User: How does this antibody Fv sit on its target, acyl carrier protein from Rhizosoleniaceae?

Target: MSLILQEVQEILSYQFSLKKTEIQPETKFELELGADSRDLLELMAAFEITFDIEIEYEDVVHIITVQDAIDYIEKKKIARDDLYKNLG

Starting design: VH: QVQLVQSGAEVKKPGASVKLSCKASGFRFSMSIISWVRQAPGQGLEWMGEIVPLFDTLNYAQKFQGRVTITADTSTSTAYMELSSLRSEDTAVYYCARTSNRVVVSGGPYTTSGHTSWGQGTLVTVSS VL: DIQMTQSPSSLSASVGDKVTITCHASQGRKSRSAWYQQKPGKAPKPLIYAASILHSGVPSRFSGGGSGADYTLTISSLQPEDFATYYCQQAHGTTTTFGQGTKVEIK

Predicted starting complex, target first:
């Protein structure tokens, strides 16, 4: 979890020109960082590449805070790892 | 592989409306930005607006606000643009274009990358 | 809205010449900067995105640079197929704008 937070902080620090310490689990992408639709698409793409996951479009509307993103990424990494165990 | 196939040419009278379609294939339509851009004869490119289907977000150029309506149907992967109250200066080739975002990380700060593809264009002629 | 100034409006050059086109945008981000090539009767073709990253299939003689307000497109050694009109594009907030275009002609 803290490793996922560190990577998410790196991505957001770059995207919004913020210090990593200004980005907390409670931080809201739209209301506090001012993310628009293009920013959100860019963030989702960055998360997919960085964490080697596939983000479902119907799930994106529930990702409001940094913590929401961390929880979602963790869930998708676990599902990916379980799939890899079954493929060998 | 990525394709944007637009509806055919239109001839309209002043005061009419036109609705153009843009059928997408070969990419995640809902995760893309679909833009409409026009080009009058001998002129440059003019951005009209865009839709982000995932969020149903619409942005219009100020010049077209009130006359343009952009929609998308995710079940058919088709975007539409309707322009009302047509004038002769609306005679142009109308393009749809898509951008999807992809991050390229190369050992430092990540960079956002996009893939932009254009439809073939649709000529709309407005004459009396 | 974004104010865009693309320079020059046209230029004449010979095969093998180095060509530089500039674009000044009143607002923008490098991640939102792009360049397009257009030939008569054809849709625009993407060249550069994110200011400096070549689109797939674009020859390495094309390069881009810049950040903030100022962006460049460079063709290091002009080829016969490069005679076309070039457009910069910038996006900021909810607004996207194209430069007015640069026509590159045979000298």
């Amino acid at each position: 979890m803290s490793l996922i937070l560190q990577e998410v902080q790196e991505i957001l620090s770059y995207q919004f020109s913020l210090k990593k310490t200004e980005i907390q689990p409670e931080t809201k992408f739209e209301l506090e960082l001012g993310a628009d639709s293009r920013d959100l698409l860019e963030l989702m793409a960055a998360f997919e590449i960085t964490f080697d996951i596939e983000i479902e479009y119907e799930d994106v509307v529930h990702i409001i805070t940094v913590q929401d993103a961390i929880d979602y990424i963790e869930k998708k990494k676990i599902a990916r790892d379980d799939l890899y165990k079954n493929l060998g | 592989q990525v394709q944007l196939v637009q509806s055919g040419a239109e001839v309209k009278k002043p005061g009419a409306s036109v609705k153009l379609s843009c059928k997408a294939s070969g990419f995640r339509f809902s995760m893309s930005i679909i833009s409409w851009v026009r080009q009058a004869p001998g002129q440059g490119l003019e951005w009209m607006g865009e839709i982000v289907p995932l969020f149903d977000t619409l942005n219009y150029a100020q010049k077209f606000q009130g006359r343009v309506t952009i929609t998308a149907d995710t079940s058919t992967s088709t975007a539409y643009m309707e322009l009302s109250s047509l004038r002769s200066e609306d005679t142009a080739v109308y393009y749809c274009a898509r951008t999807s975002n992809r991050v390229v990380v190369s050992g430092g700060p990540y960079t956002t990358s996009g893939h932009t593809s254009w439809g073939q264009g649709t000529l709309v002629t407005v004459s009396s | 809205d974004i104010q865009m100034t693309q320079s020059p409006s046209s230029l004449s050059a010979s095969v093998g010449d180095k060509v530089t086109i500039t674009c000044h945008a009143s607002q923008g981000r490098k991640s939102r900067s792009a360049w397009y090539q257009q030939k008569p009767g054809k849709a625009p073709k993407p060249l550069i995105y994110a200011a400096s990253i070549l689109h797939s299939g674009v020859p390495s003689r094309f390069s881009g640079g810049g950040s903030g307000a100022d962006y460049t497109l460079t063709i290091s050694s002009l080829q016969p197929e490069d005679f076309a009109t070039y457009y910069c594009q910038q996006a900021h907030g909810t607004t996207t704008t194209f430069g007015q275009g640069t026509k590159v002609e045979i000298k």

Model: All structures and outcomes here are computed, not measured. Numbering is sequential along each chain; binder residues are marked HC (heavy) or LC (light), and unmarked residues are the target's.

HC Ile33, HC Val52 and HC Phe55 gather around Leu41 on a target helix. Nearby, HC Glu50 pairs with Arg38, HC Arg28 with Glu48, and LC Arg32 with Asp36, Asp39 and Glu42.

User: HC Pro109, in CDR-H3, makes no lasting target contact. Is the Pro109→Leu variant a poorer binder than the start?

Model: No, it is predicted to be equivalent. Leucine also finds no partner, though HC Val103 gains contact with Ile49. The start remains the incumbent, our best design so far.

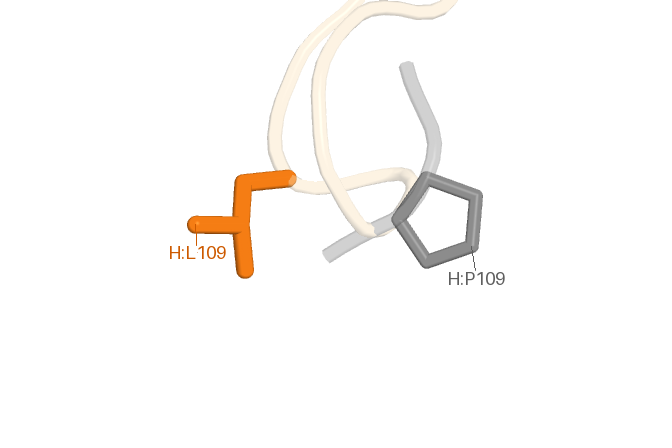
HC Pro109→Leu, old side chain gray and new orange, with no target residue (blue elsewhere) near enough to draw. In every panel, a dashed line is a polar contact in that particular model; a bond that most other predictions lack is treated as absent in the text.

User: HC Leu54, in CDR-H2, rests against Tyr57 and Val60. Sort Leu54→Gln: stronger binder, weaker binder or no change.

Model: Weaker, by prediction. No reliable pose emerges, but a polar amide probably suits this hydrophobic patch poorly.

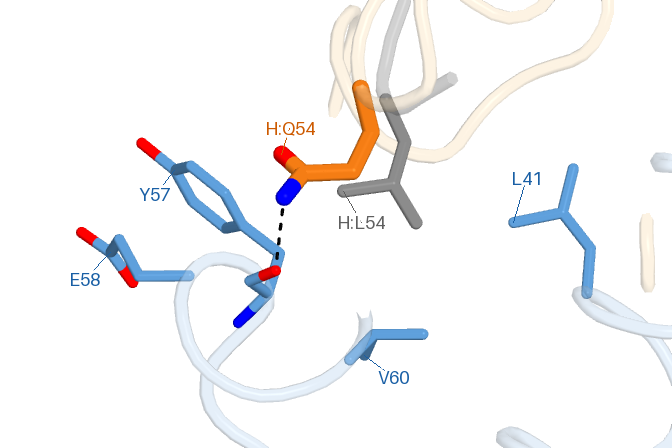
HC Leu54→Gln with target Leu41, Tyr57, Glu58 and Val60.

User: LC Ser31, in CDR-L1, has no steady partner. How does Ser31→Arg alter recognition?

Model: Modelled recognition is essentially unchanged, so serine stays. Arginine forms salt bridges with Asp39 and Glu42, and HC Thr112 hydrogen-bonds to Glu42. The cost of desolvating the charges may cancel the gain.

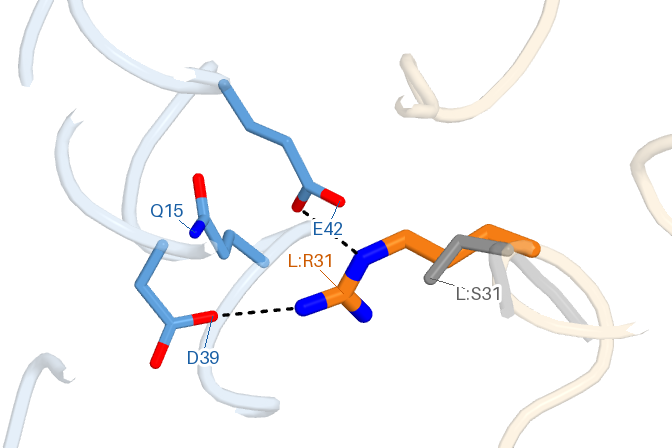
LC Ser31→Arg with target Gln15, Asp39 and Glu42.

User: HC Val52, in CDR-H2, touches Ser37 and Leu41. Is it true, as my colleague thinks, that Val52→Ile binds more poorly?

Model: No, it is predicted to bind more strongly and becomes the incumbent. Isoleucine touches the same residues, and its extra carbon probably fills the space better.

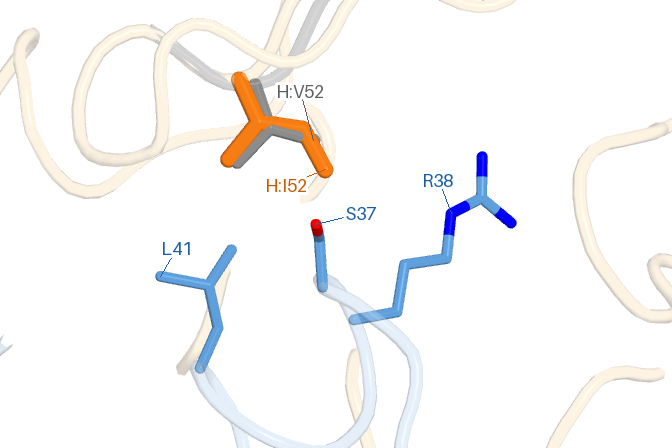
HC Val52→Ile with target Ser37, Arg38 and Leu41.

User: HC Val105, in CDR-H3, grazes Ile49. Does Val105→Leu reduce binding?

Model: Yes, predicted binding falls. Leucine also only brushes Ile49, so the contacts don't explain the loss.

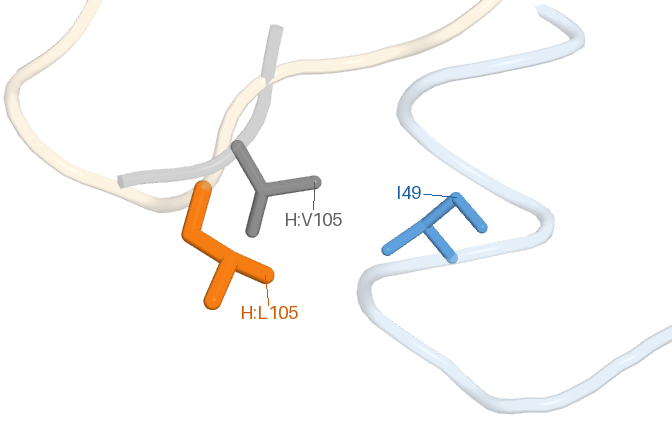
HC Val105→Leu with target Ile49.

User: HC Glu50, in CDR-H2, forms a salt bridge with Arg38. Report the expected outcome of Glu50→Val.

Model: Binding is expected to be severely impaired, and the model finds no convincing pose. Valine cannot balance Arg38's charge, which probably matters all the more with the positive LC Arg32 close by.

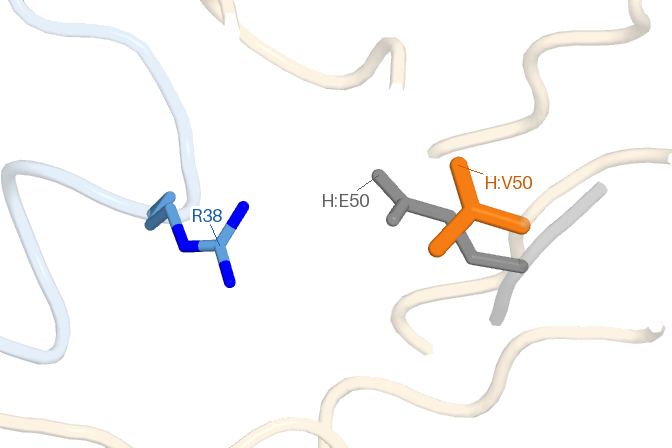
HC Glu50→Val with target Arg38.

User: HC Ser30, in CDR-H1, lies against Tyr57. Is the Ser30→Ile variant a poorer binder than the incumbent?

Model: No, it is a better predicted binder, and the mutation is kept alongside HC Ile52. Isoleucine still meets Tyr57, presumably offering the aromatic ring more nonpolar surface.

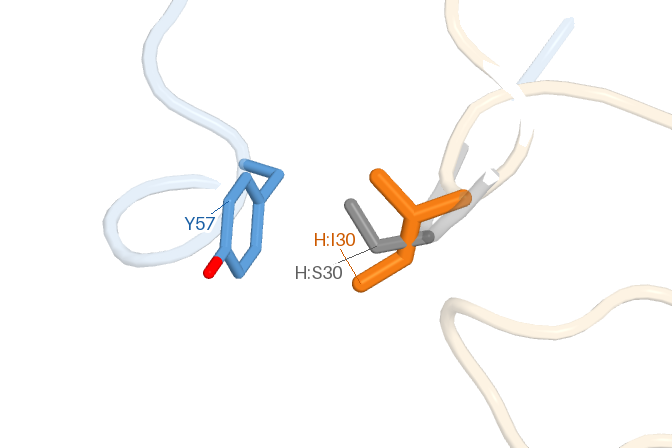
HC Ser30→Ile with target Tyr57.

User: HC Thr112, in CDR-H3, has no stable target contact in the incumbent. Sort Thr112→Ser: stronger, weaker or no change.

Model: No appreciable change is predicted, so threonine stays. Serine is likewise unengaged, suggesting the lost methyl contributes little here.

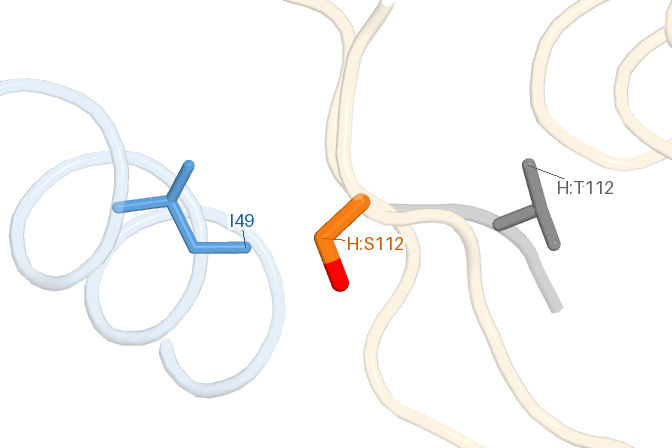
HC Thr112→Ser with target Ile49.

User: Neighbouring HC Thr111 also lacks a steady partner. How does Thr111→Asn alter recognition?

Model: Computed recognition is about the same, probably because asparagine does not engage the target either. The incumbent stands.

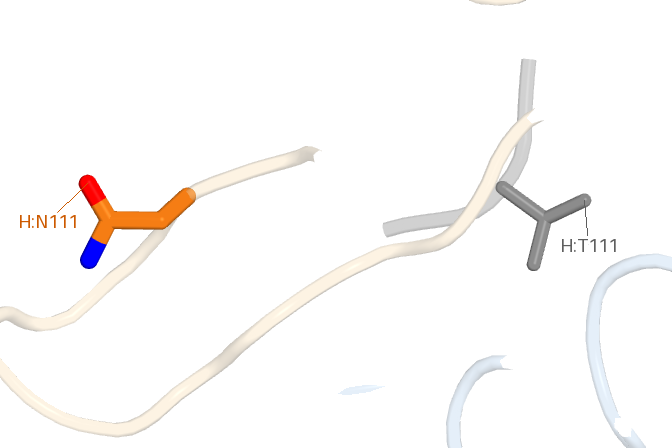
HC Thr111→Asn, with no target residue close enough to show.

User: HC Asn101, in CDR-H3, makes no persistent contact. My colleague thinks Asn101→Val binds more poorly. Is that true?

Model: No, it is predicted to bind far more strongly and becomes the incumbent. Valine nestles against Leu41, Glu42 and Ala45, and the pose shifts. HC Met31 leaves Tyr57 for Met44, Ala45 and Glu48, while HC Leu54 loses Tyr57 and HC Phe55 loses Ser37. A compact hydrophobic side chain seems to seat the binder better along the helix.

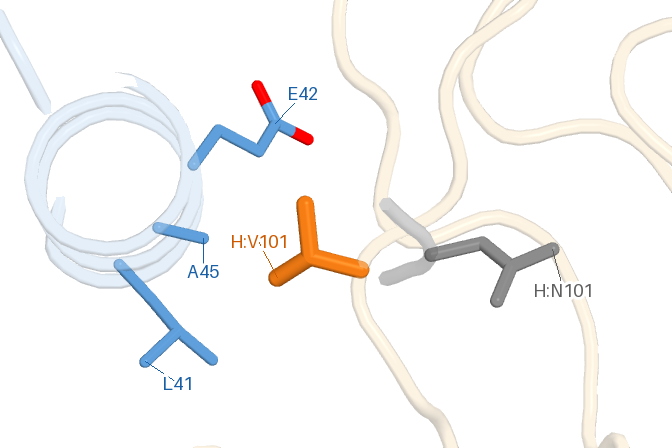
HC Asn101→Val with target Leu41, Glu42 and Ala45.

User: HC Val101 now meets Leu41, Glu42 and Ala45. Does Val101→Ile reduce binding?

Model: Yes, modelled binding drops. Isoleucine keeps those partners and HC Arg28 gains a salt bridge with Glu54, but HC Thr112 loses the hydrogen bonds it makes to Arg38 and Glu42 in the current incumbent. The extra bulk may nudge the loop out of place.

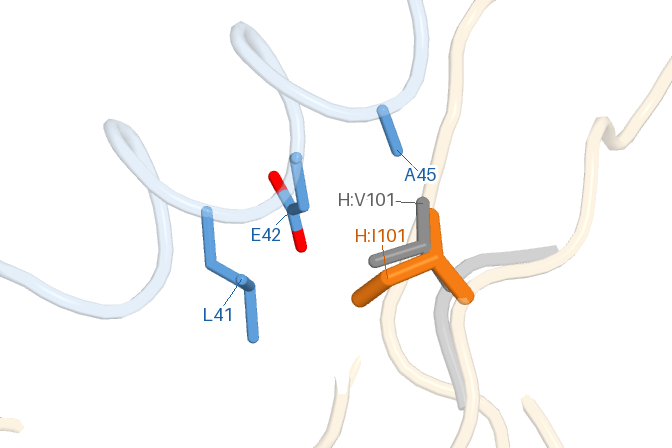
HC Val101→Ile with target Leu41, Glu42 and Ala45.

User: HC Ile33, in CDR-H1, presses against Arg38 and Leu41. Report the expected outcome of Ile33→Ala.

Model: Expected binding is greatly impaired. Alanine hardly reaches Leu41, which HC Met31 also loses. Backbone hydrogen bonds from HC Tyr110 to Gln15 and HC Thr112 to Arg38 disappear, though HC Val103 picks up Ile49. The short side chain probably leaves a cavity that loosens its surroundings.

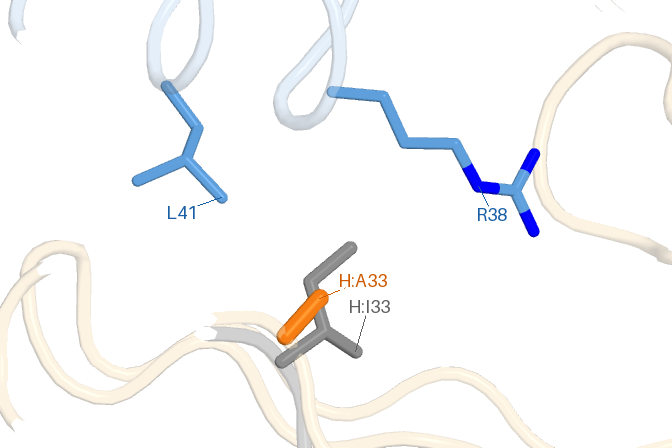
HC Ile33→Ala with target Arg38 and Leu41.

User: Returning to HC Val101, against Leu41, Glu42 and Ala45, is the Val101→Asp variant a poorer binder?

Model: Yes, far poorer by prediction. Aspartate only skims Ala45, and the pose shifts: HC Met31 abandons Met44, Ala45 and Glu48 for Tyr57, while HC Ile52 meets Arg38 and HC Phe55 regains Ser37. A carboxylate is probably unwelcome beside Glu42 and the nonpolar Leu41.

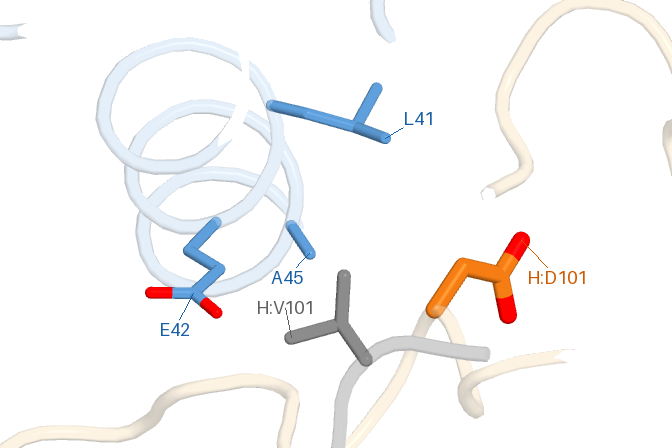
HC Val101→Asp with target Leu41, Glu42 and Ala45.

User: HC Leu54 now contacts Met44 and Val60. Sort Leu54→Tyr: stronger, weaker or no change.

Model: Much weaker, as modelled. Tyrosine keeps both partners, adds Leu41 and Tyr57, and hydrogen-bonds to the Ile55 backbone, while HC Arg28 pairs with Glu54. However, HC Met31 loses Met44 and Glu48, and HC Asp56 loses its packing against Tyr57. The large ring may win its contacts by crowding out its neighbours.

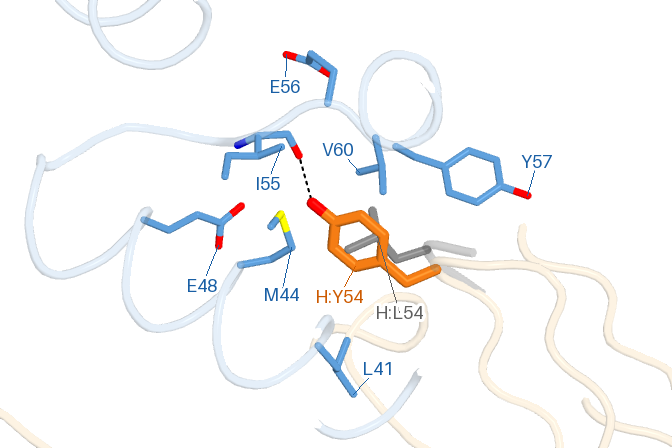
HC Leu54→Tyr with target residues including Leu41, Met44, Ile55, Tyr57 and Val60.

User: HC Ile52 sits against Ser37 and Leu41. How does Ile52→Asp alter recognition?

Model: Predicted recognition worsens sharply, with no trustworthy pose to inspect. Aspartate would probably bury a charge against Leu41, where valine and isoleucine supply hydrophobic packing.

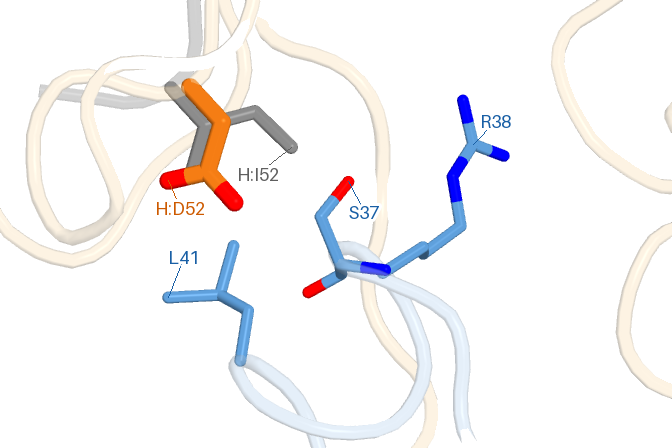
HC Ile52→Asp with target Ser37, Arg38 and Leu41.

User: Which design is best overall, and what does this target want?

Model: The best carries HC Ser30→Ile, HC Val52→Ile and HC Asn101→Val. It has a confidently modelled interface and is predicted to bind far better than the start.

Final design: VH: QVQLVQSGAEVKKPGASVKLSCKASGFRFIMSIISWVRQAPGQGLEWMGEIIPLFDTLNYAQKFQGRVTITADTSTSTAYMELSSLRSEDTAVYYCARTSVRVVVSGGPYTTSGHTSWGQGTLVTVSS VL: DIQMTQSPSSLSASVGDKVTITCHASQGRKSRSAWYQQKPGKAPKPLIYAASILHSGVPSRFSGGGSGADYTLTISSLQPEDFATYYCQQAHGTTTTFGQGTKVEIK

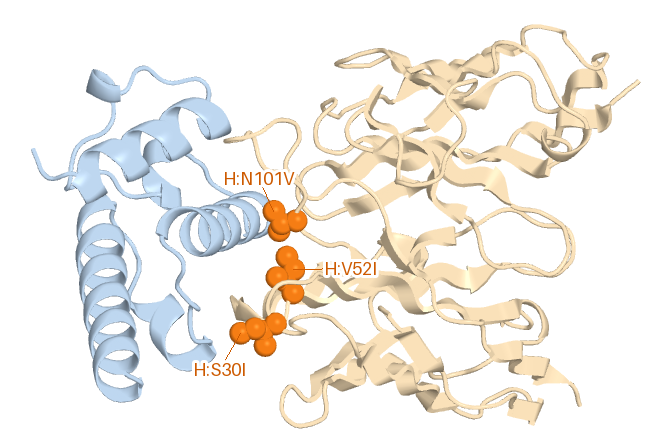
The final complex, target pale blue and binder pale orange, with the mutated side chains as orange spheres.

The predictions favor closely fitted hydrophobic side chains around Leu41, Met44 and Ala45: isoleucine at HC 33 and HC 52 and, for the largest gain, valine at HC 101. They also favor HC Ile30 against Tyr57, HC Leu54 against Met44 and Val60, and an acidic partner for Arg38 at HC 50. HC Met31 and HC Phe55 extend the packing, while HC Arg28, LC Arg29 and LC Arg32 meet the target's acidic residues, though no variant tests these five.

The predictions argue against aspartate at HC 52 or HC 101, glutamine at HC 54, shrinking HC 33, and extra bulk at HC 54, HC 101 or HC 105. Added contacts alone are not enough: what they favor is a side chain that fits its space and lets its neighbours fit too.